The target is the acyl carrier protein of Anaerosolibacter carboniphilus.

Target sequence: MLRNTTIKEMIQKSFDSLYESGMIENKIIATDDTVLIGPGSELDSVAFVTLFVDIEDRLRVETNEEIYLVLNEIHDFNPKENYLTVSVLIAFIENLLDGMR

Starting nanobody, numbered sequentially along the chain: QVQLVESGGGLVQAGGSLRLSCAASGFTFIIESMHWYRQAPGKEREWVAAINSISGRTHYADSVKGRFTISRDNAKNTVYLQMNSLKPEDTAVYYCNVKAFTANWEPYDYWGQGTQVTVSA

The two are predicted to dock like this:
Amino acid sequence: MLRNTTIKEMIQKSFDSLYESGMIENKIIATDDTVLIGPGSELDSVAFVTLFVDIEDRLRVETNEEIYLVLNEIHDFNPKENYLTVSVLIAFIENLLDGMR
Amino acid sequence: QVQLVESGGGLVQAGGSLRLSCAASGFTFIIESMHWYRQAPGKEREWVAAINSISGRTHYADSVKGRFTISRDNAKNTVYLQMNSLKPEDTAVYYCNVKAFTANWEPYDYWGQGTQVTVSA
């Protein structure tokens, strides 16, 4: 069972793992406004990919479901912005999980 | 400017093998997925295989399952199509297709010019 708060905590753990592994130079706090891709993002492309793989893995462990974070689907979820935030990703994940019932 | 260069096509006898390559350069920010399509003379272009750049998950058209393998080398930004047990009906121009995003979260869809594969009976 995953709630908004639990999903945000999972994303924070993924950011922490990136920092601990040296993929990012500074700790990133997962707030609603934290930018994942687009202007204001602290992630280069390798870090971004690593983050999403880690989030997918955590989601699969927590839900025991095959979860895929398909970028085009996420983009279609909120297509008018030139950046992706943690809050939008959480909303996408919640929508994805609700559709699996 | 993004460029896709396919190579590895040619003439081969039925039952033979070829390995296609598609090297991508001039990227924007992130490649989401890489695909192979093919188009036989007088036919519609058809999807053949895909690999997701994030998960590494692969997908195949039924007509090529078990015979073709898609793979990638992220360090070289290159996707490969290993084609085994080739049949005359595999004769086509094979096109590389890349789906990507810019650093401004803008989706782009890129196509190569194609490489000819001819399988003789």

Every structure and binding outcome here is a computed prediction, and none has been measured experimentally.

## Edits across the loops

What happens when the binder takes Ser33Thr, Ser55Asn, Lys99Glu and Tyr108Glu together? This step is expected to enhance affinity, and all four edits enter the incumbent, the best design so far. Lys99 only grazed the target's Asn72, whereas Glu99 hydrogen-bonds to it, as suits a carboxylate facing an amide. Asn55 brushes target Glu56 and now Tyr68, while positions 33 and 108 still make no lasting contact. Binder Ile30 loses its packing against target Leu71, and binder Glu32 shifts its packing from target Asn72 to Val70. The new bond may help, but no edit is isolated.

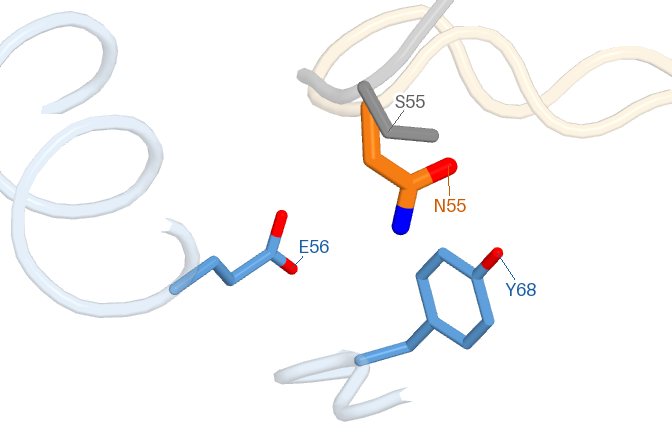
Ser55Asn near target Glu56 and Tyr68, with the old side chain gray, the new one orange and target residues blue. These views use one predicted model apiece and draw its polar contacts as dashes; some don't hold up in repeat predictions, and the text doesn't count them.

## Proline in CDR2

Can Ile54Pro stand in for isoleucine? It is expected to reduce affinity sharply. Ile54 rests against the target's hydrophobic Val49 and Leu71, and with proline no reliable pose emerges. The ring probably shortens the reach and constrains the loop.

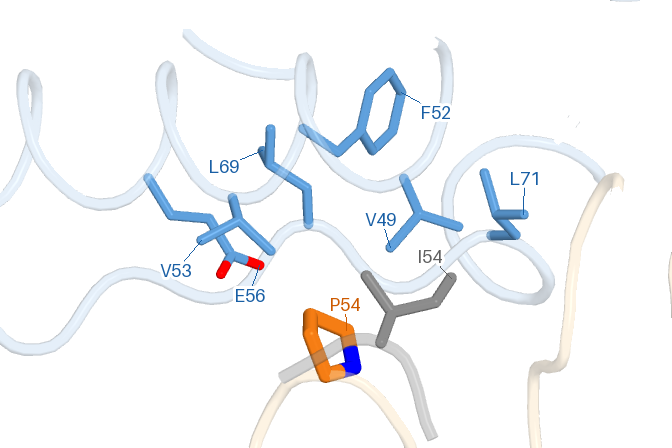
Ile54Pro with target Val49, Phe52, Val53 and Leu71.

## Two polar side chains

How do Ile30Gln and Asn55Ser fare? A large drop in affinity is expected, and the binder's placement becomes uncertain. Ile30 lay against target Phe48, while Asn55 made only glancing contact. Since the starting design already had Ser55, suspicion falls on the polar glutamine beside an aromatic ring.

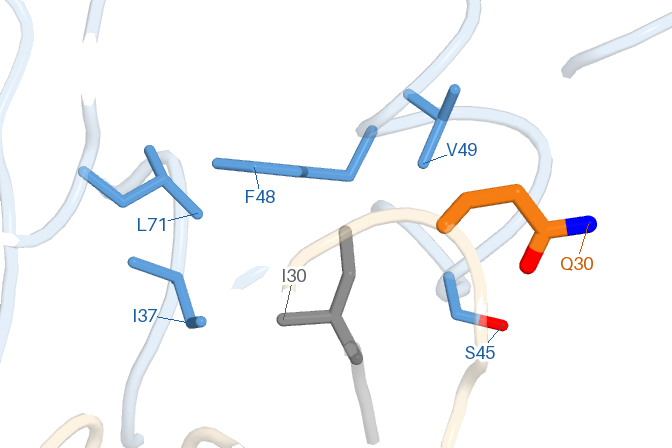
Ile30Gln, overlaid on the earlier pose, near target Phe48, Val49 and Leu71.

## CDR2 and CDR3 together

What about Asn55Val, Arg57Val, Phe101Trp and Trp105Arg? Together they are expected to reduce affinity greatly, leaving no trustworthy pose. Binder Trp105 nestles among target Ile37, Leu71, Ile74, His75, Asn82, Tyr83 and Leu84, largely nonpolar surroundings that seem ill suited to a charge. But the step also alters Phe101, which lies on target Leu71, Asn72 and His75, and both residues facing target Tyr68, so blame cannot be assigned.

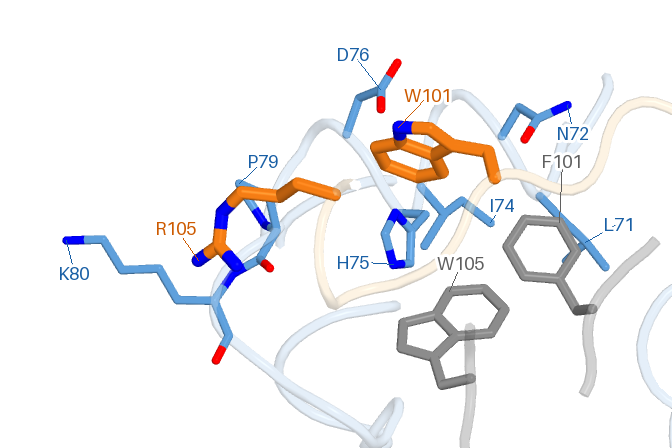
Trp105Arg and Phe101Trp, overlaid on the earlier pose, near target Leu71, Asn72, Ile74 and His75.

## Leucines, phenylalanine and glycine

Do Ile30Leu, Arg57Phe, Phe101Leu and Ala103Gly suit the target? Affinity is expected to fall steeply, and no dependable complex is predicted. The leucines stay hydrophobic but change the shapes presented to target Phe48 and His75. Ala103 makes a backbone hydrogen bond with target Gly38, which glycine could keep, though perhaps from a looser loop.

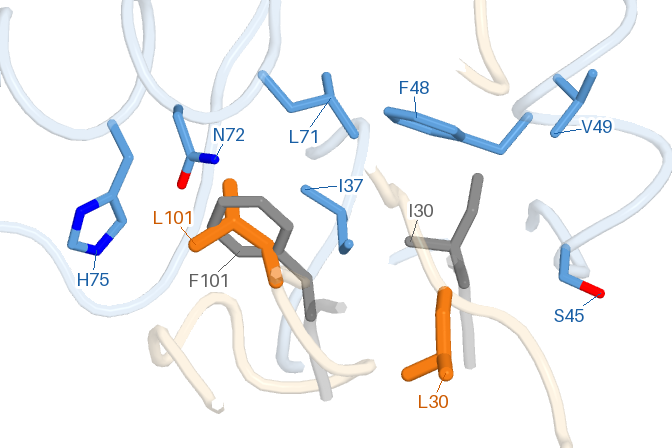
Ile30Leu and Phe101Leu, overlaid on the earlier pose, near target Phe48, Leu71, Asn72 and His75.

## Positions 29 and 105

Where do Phe29Lys and Trp105Val lead? They are expected to reduce affinity severely, with the docking left unresolved. Phe29 covered target Ile37, Asp44 and Ser45, and lysine lacks its flat face. Valine probably fills little of the space that Trp105 occupied.

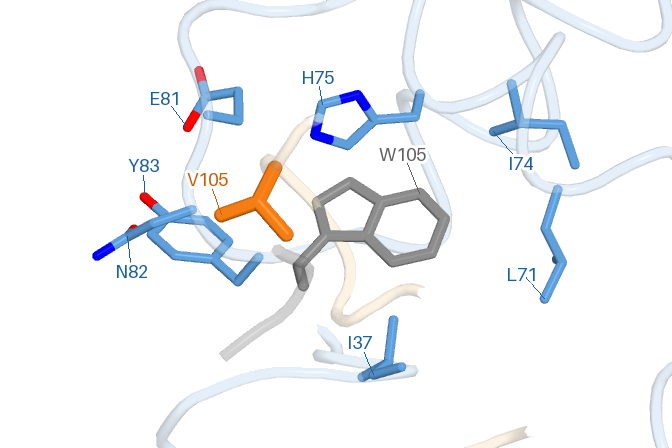
Trp105Val, overlaid on the earlier pose, near target Ile37, Leu71, Ile74 and His75.

## Rings in and out

Suppose the binder takes Ile54Phe, Asn104Pro, Trp105Phe and Pro107Thr: what follows? Much weaker affinity is expected, and the pose is uncertain. Phe105 remains aromatic but is smaller, while moving a proline may reshape CDR3, where Pro107 leaned on target His75. Phe54 also adds bulk where isoleucine met target Val49 and Leu71. Any of these could contribute.

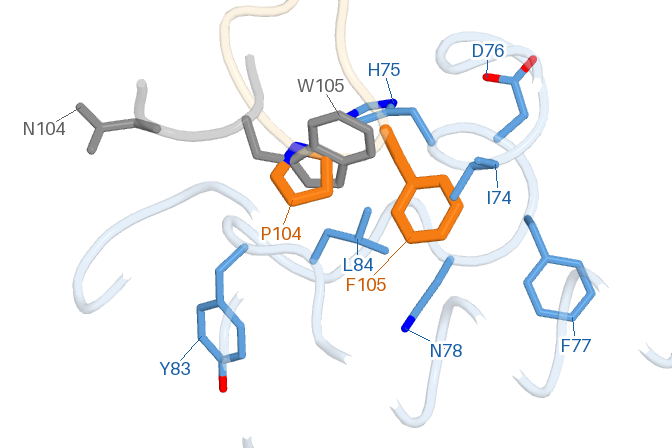
Trp105Phe and Asn104Pro, overlaid on the earlier pose, near target Ile74, His75, Tyr83 and Leu84.

## Polar to nonpolar

What do Glu32Leu and Asn104Leu do? The pair is expected to reduce affinity markedly, and no convincing pose remains. Binder Glu32 hydrogen-bonds to the backbone of target Leu71 and Asn72, and to the Asn72 side chain. Leucine's side chain cannot do this, which seems more important than changing the lightly engaged Asn104.

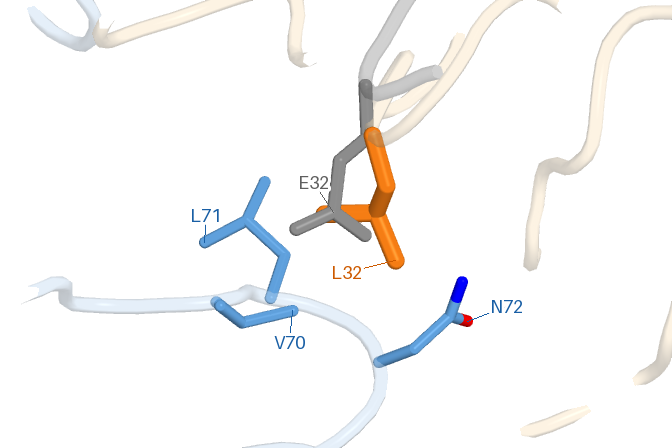
Glu32Leu, overlaid on the earlier pose, near target Val70, Leu71 and Asn72.

## Arginine in CDR1

With the target's Asp44 nearby, how does Phe29Arg fare? It is expected to reduce affinity greatly. Arg29 forms no lasting salt bridge or other contact, and the ring's packing on target Ile37, Asp44 and Ser45 is gone. This spot apparently values packing over opposite charge.

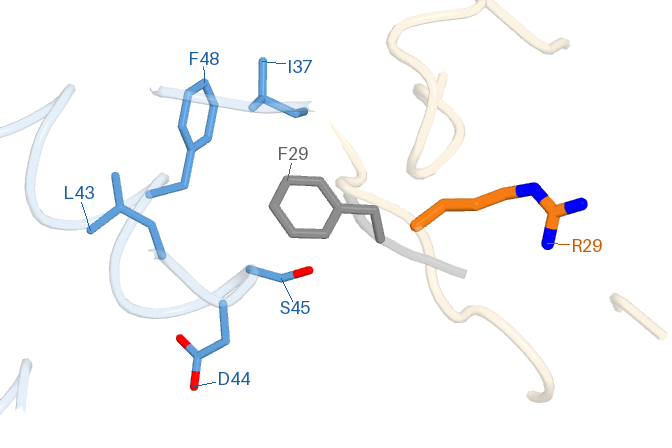
Phe29Arg near target Ile37, Asp44, Ser45 and Phe48.

## Tryptophan at position 30

Is there room for Ile30Trp? A steep loss of affinity is expected. Isoleucine sat against target Phe48, but with tryptophan the binder cannot be placed reliably. The bulky indole may be hard to fit without disturbing its neighbors.

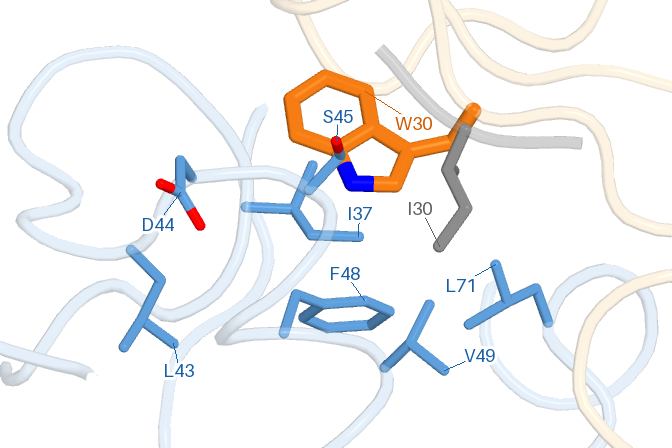
Ile30Trp near target Ile37, Phe48, Val49 and Leu71.

## Proline in CDR1

And what of Glu32Pro? This edit is expected to reduce affinity drastically, with no credible pose. It removes the carboxylate that reached target Leu71 and Asn72, supporting the idea that those hydrogen bonds matter, although proline may also distort the loop.

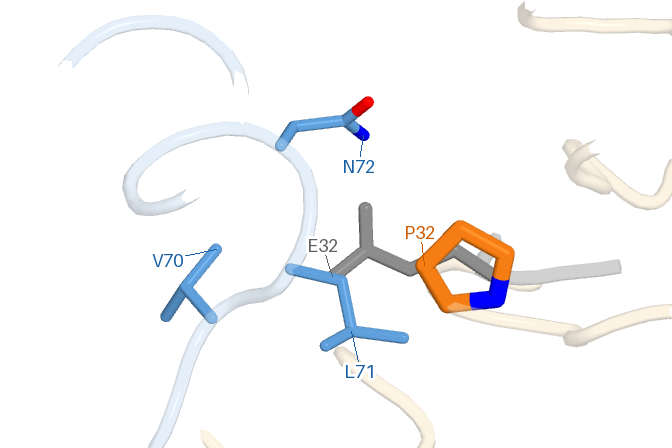
Glu32Pro near target Val70, Leu71 and Asn72.

## Glycine in CDR3

What does Asn104Gly change? Affinity is expected to stay about the same, and the incumbent keeps Asn104. Asparagine skimmed target Gly38, Pro39 and Asn82, and glycine still skims Gly38 and Asn82. The side chain seems to contribute little.

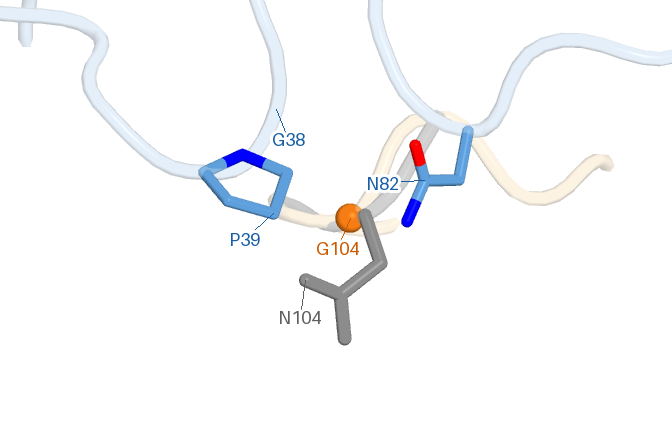
Asn104Gly near target Gly38, Pro39 and Asn82.

## Tyrosine in CDR2

How does Arg57Tyr compare? It is expected to leave affinity essentially unchanged, so Arg57 stays. Both side chains lie against target Tyr68, and both offer a flat surface, so the charge appears dispensable.

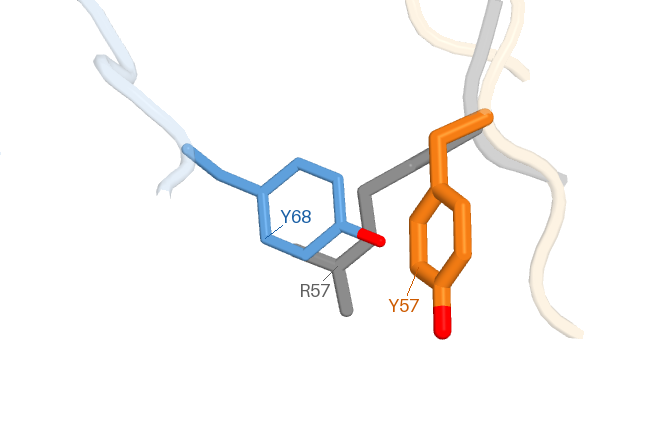
Arg57Tyr beside target Tyr68.

## Leucines, valine and glutamate

What comes of Phe29Leu, Ile54Val, Phe101Leu and Pro107Glu? They are expected to reduce affinity heavily, and the binding arrangement becomes unclear. The first three shrink side chains that touched target Ile37, Val49 and Leu71, while Glu107 puts a charge where proline met target His75. Lost packing is plausible, but the effects cannot be separated.

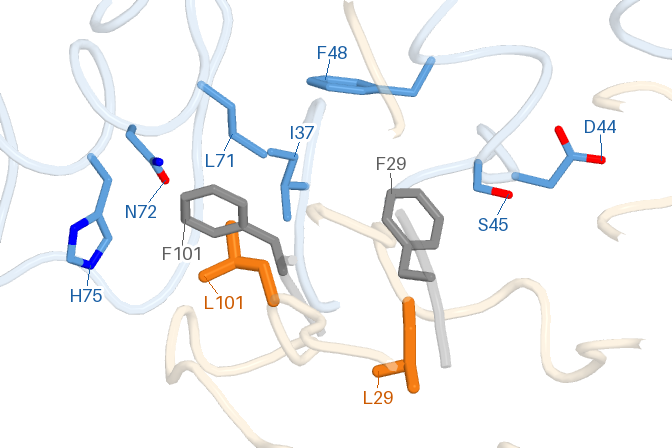
Phe101Leu and Phe29Leu near target Ile37, Ser45, Leu71 and His75.

## Valine and asparagine

What is the effect of Ile30Val with Thr102Asn? The step is expected to enhance affinity, and both edits join the incumbent. Val30 rests on target Leu71 instead of Phe48. Binder Phe29 gains a backbone hydrogen bond to target Ser45, though binder Ile54 loses target Val49. Asn102, like threonine, merely grazes target Ile37. The smaller valine may let CDR1 settle better, but it is not tested alone.

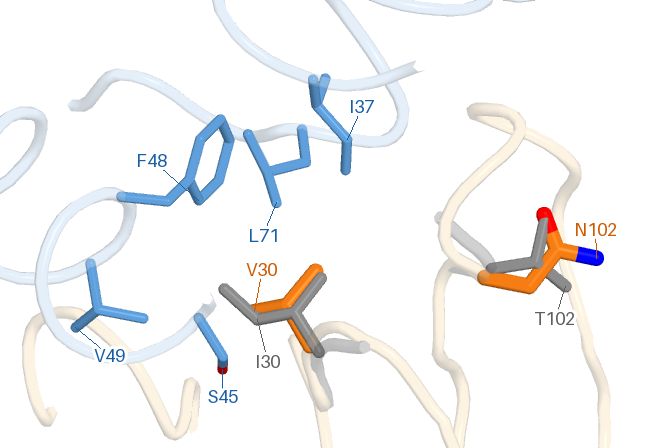
Ile30Val and Thr102Asn with target Ile37, Ser45, Phe48 and Leu71.

## Reworking CDR1 and position 57

How do Phe29Tyr, Val30Trp, Glu32Gln and Arg57Met play out? A large reduction in affinity is expected. Trp30 reaches target Ile37, Leu43 and Phe48, but Tyr29 keeps only a faint touch on target Ser45. Gln32 still bonds to target Asn72 but no longer to the Leu71 backbone, and Met57 stays on target Tyr68. CDR2 gains packing, yet binder Glu99 and Ala103 lose their hydrogen bonds. The new packing apparently fails to repay these losses.

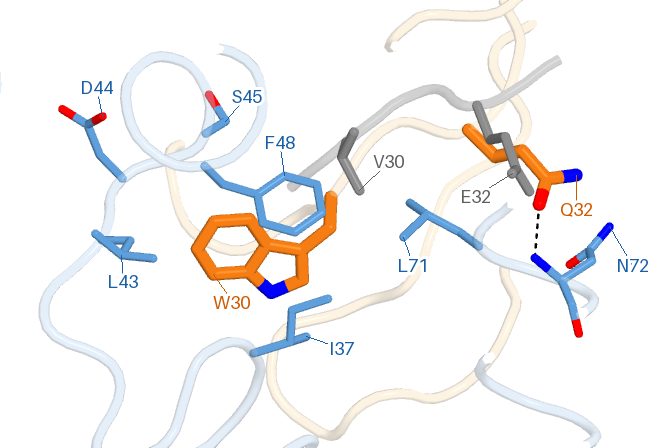
Val30Trp and Glu32Gln near target Ile37, Leu43, Phe48, Leu71 and Asn72.

## The two phenylalanines

Can Phe29Trp and Phe101Leu replace these rings? They are expected to reduce affinity strongly, and no secure pose is found. Tryptophan may crowd the spot where Phe29 met target Ile37, Asp44, Ser45 and Phe48, while leucine may cover target Leu71, Asn72 and His75 less well.

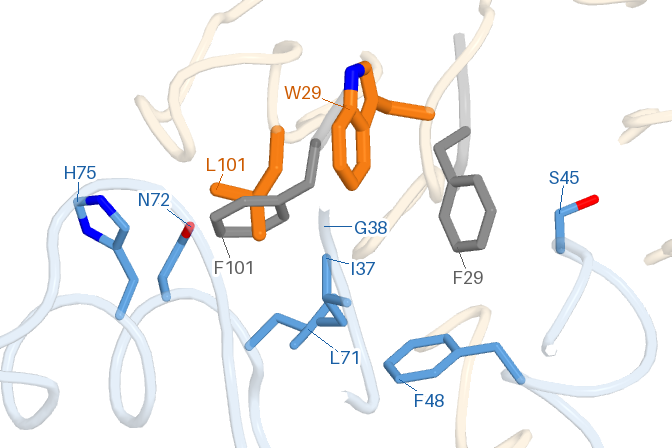
Phe29Trp and Phe101Leu near target Ile37, Phe48, Leu71 and His75.

## Leucine in CDR2

What does Ser53Leu bring? It is expected to enhance affinity, and it enters the incumbent. Neither serine nor leucine makes lasting contact with the target, so the contacts do not explain the gain. An effect on the loop's shape is possible.

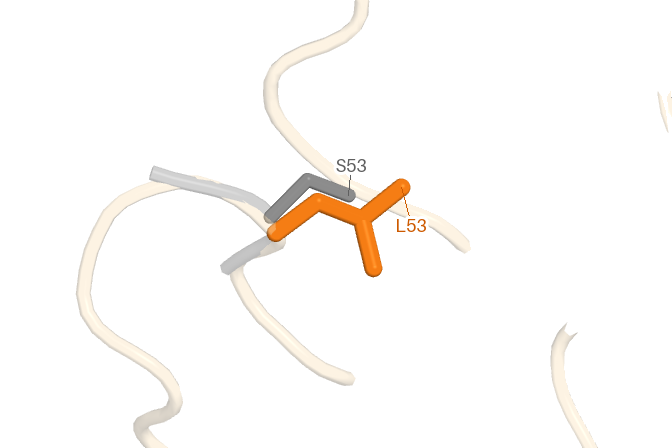
Ser53Leu, with no target residue close enough to be drawn.

## What the target asks of a binder

The best design carries Ile30Val, Ser33Thr, Ser53Leu, Ser55Asn, Lys99Glu, Thr102Asn and Tyr108Glu. It has a confidently modelled interface and is predicted to bind far better than the start.

Final sequence: QVQLVESGGGLVQAGGSLRLSCAASGFTFVIETMHWYRQAPGKEREWVAAINLINGRTHYADSVKGRFTISRDNAKNTVYLQMNSLKPEDTAVYYCNVEAFNANWEPEDYWGQGTQVTVSA

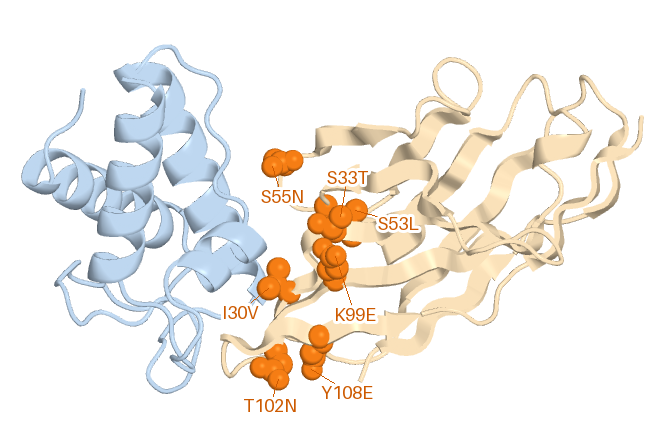
The final complex, with the target pale blue, the binder pale orange and side chains that differ from the start as orange spheres.

The predictions favor nonpolar packing around the target's Leu71, supplied by binder Val30, Ile54, Phe101 and Trp105, with Pro107 against target His75. They favor phenylalanine at binder position 29, over target Ile37, Ser45 and Phe48. Every variant replacing Phe101 or Trp105 fares much worse, although neither is changed alone.

Polar contacts complete the fit: binder Glu32 bonds to the target backbone at Leu71 and Asn72, binder Glu99 to target Asn72, and the backbone of binder Ala103 to target Gly38. In CDR2, the predictions favor Leu53 away from the target, with Asn55 and either arginine or tyrosine at 57 against target Tyr68. Binder position 104 tolerates glycine. The clearest things to avoid in the binder are arginine at 29, tryptophan at 30, and proline at 32 or 54.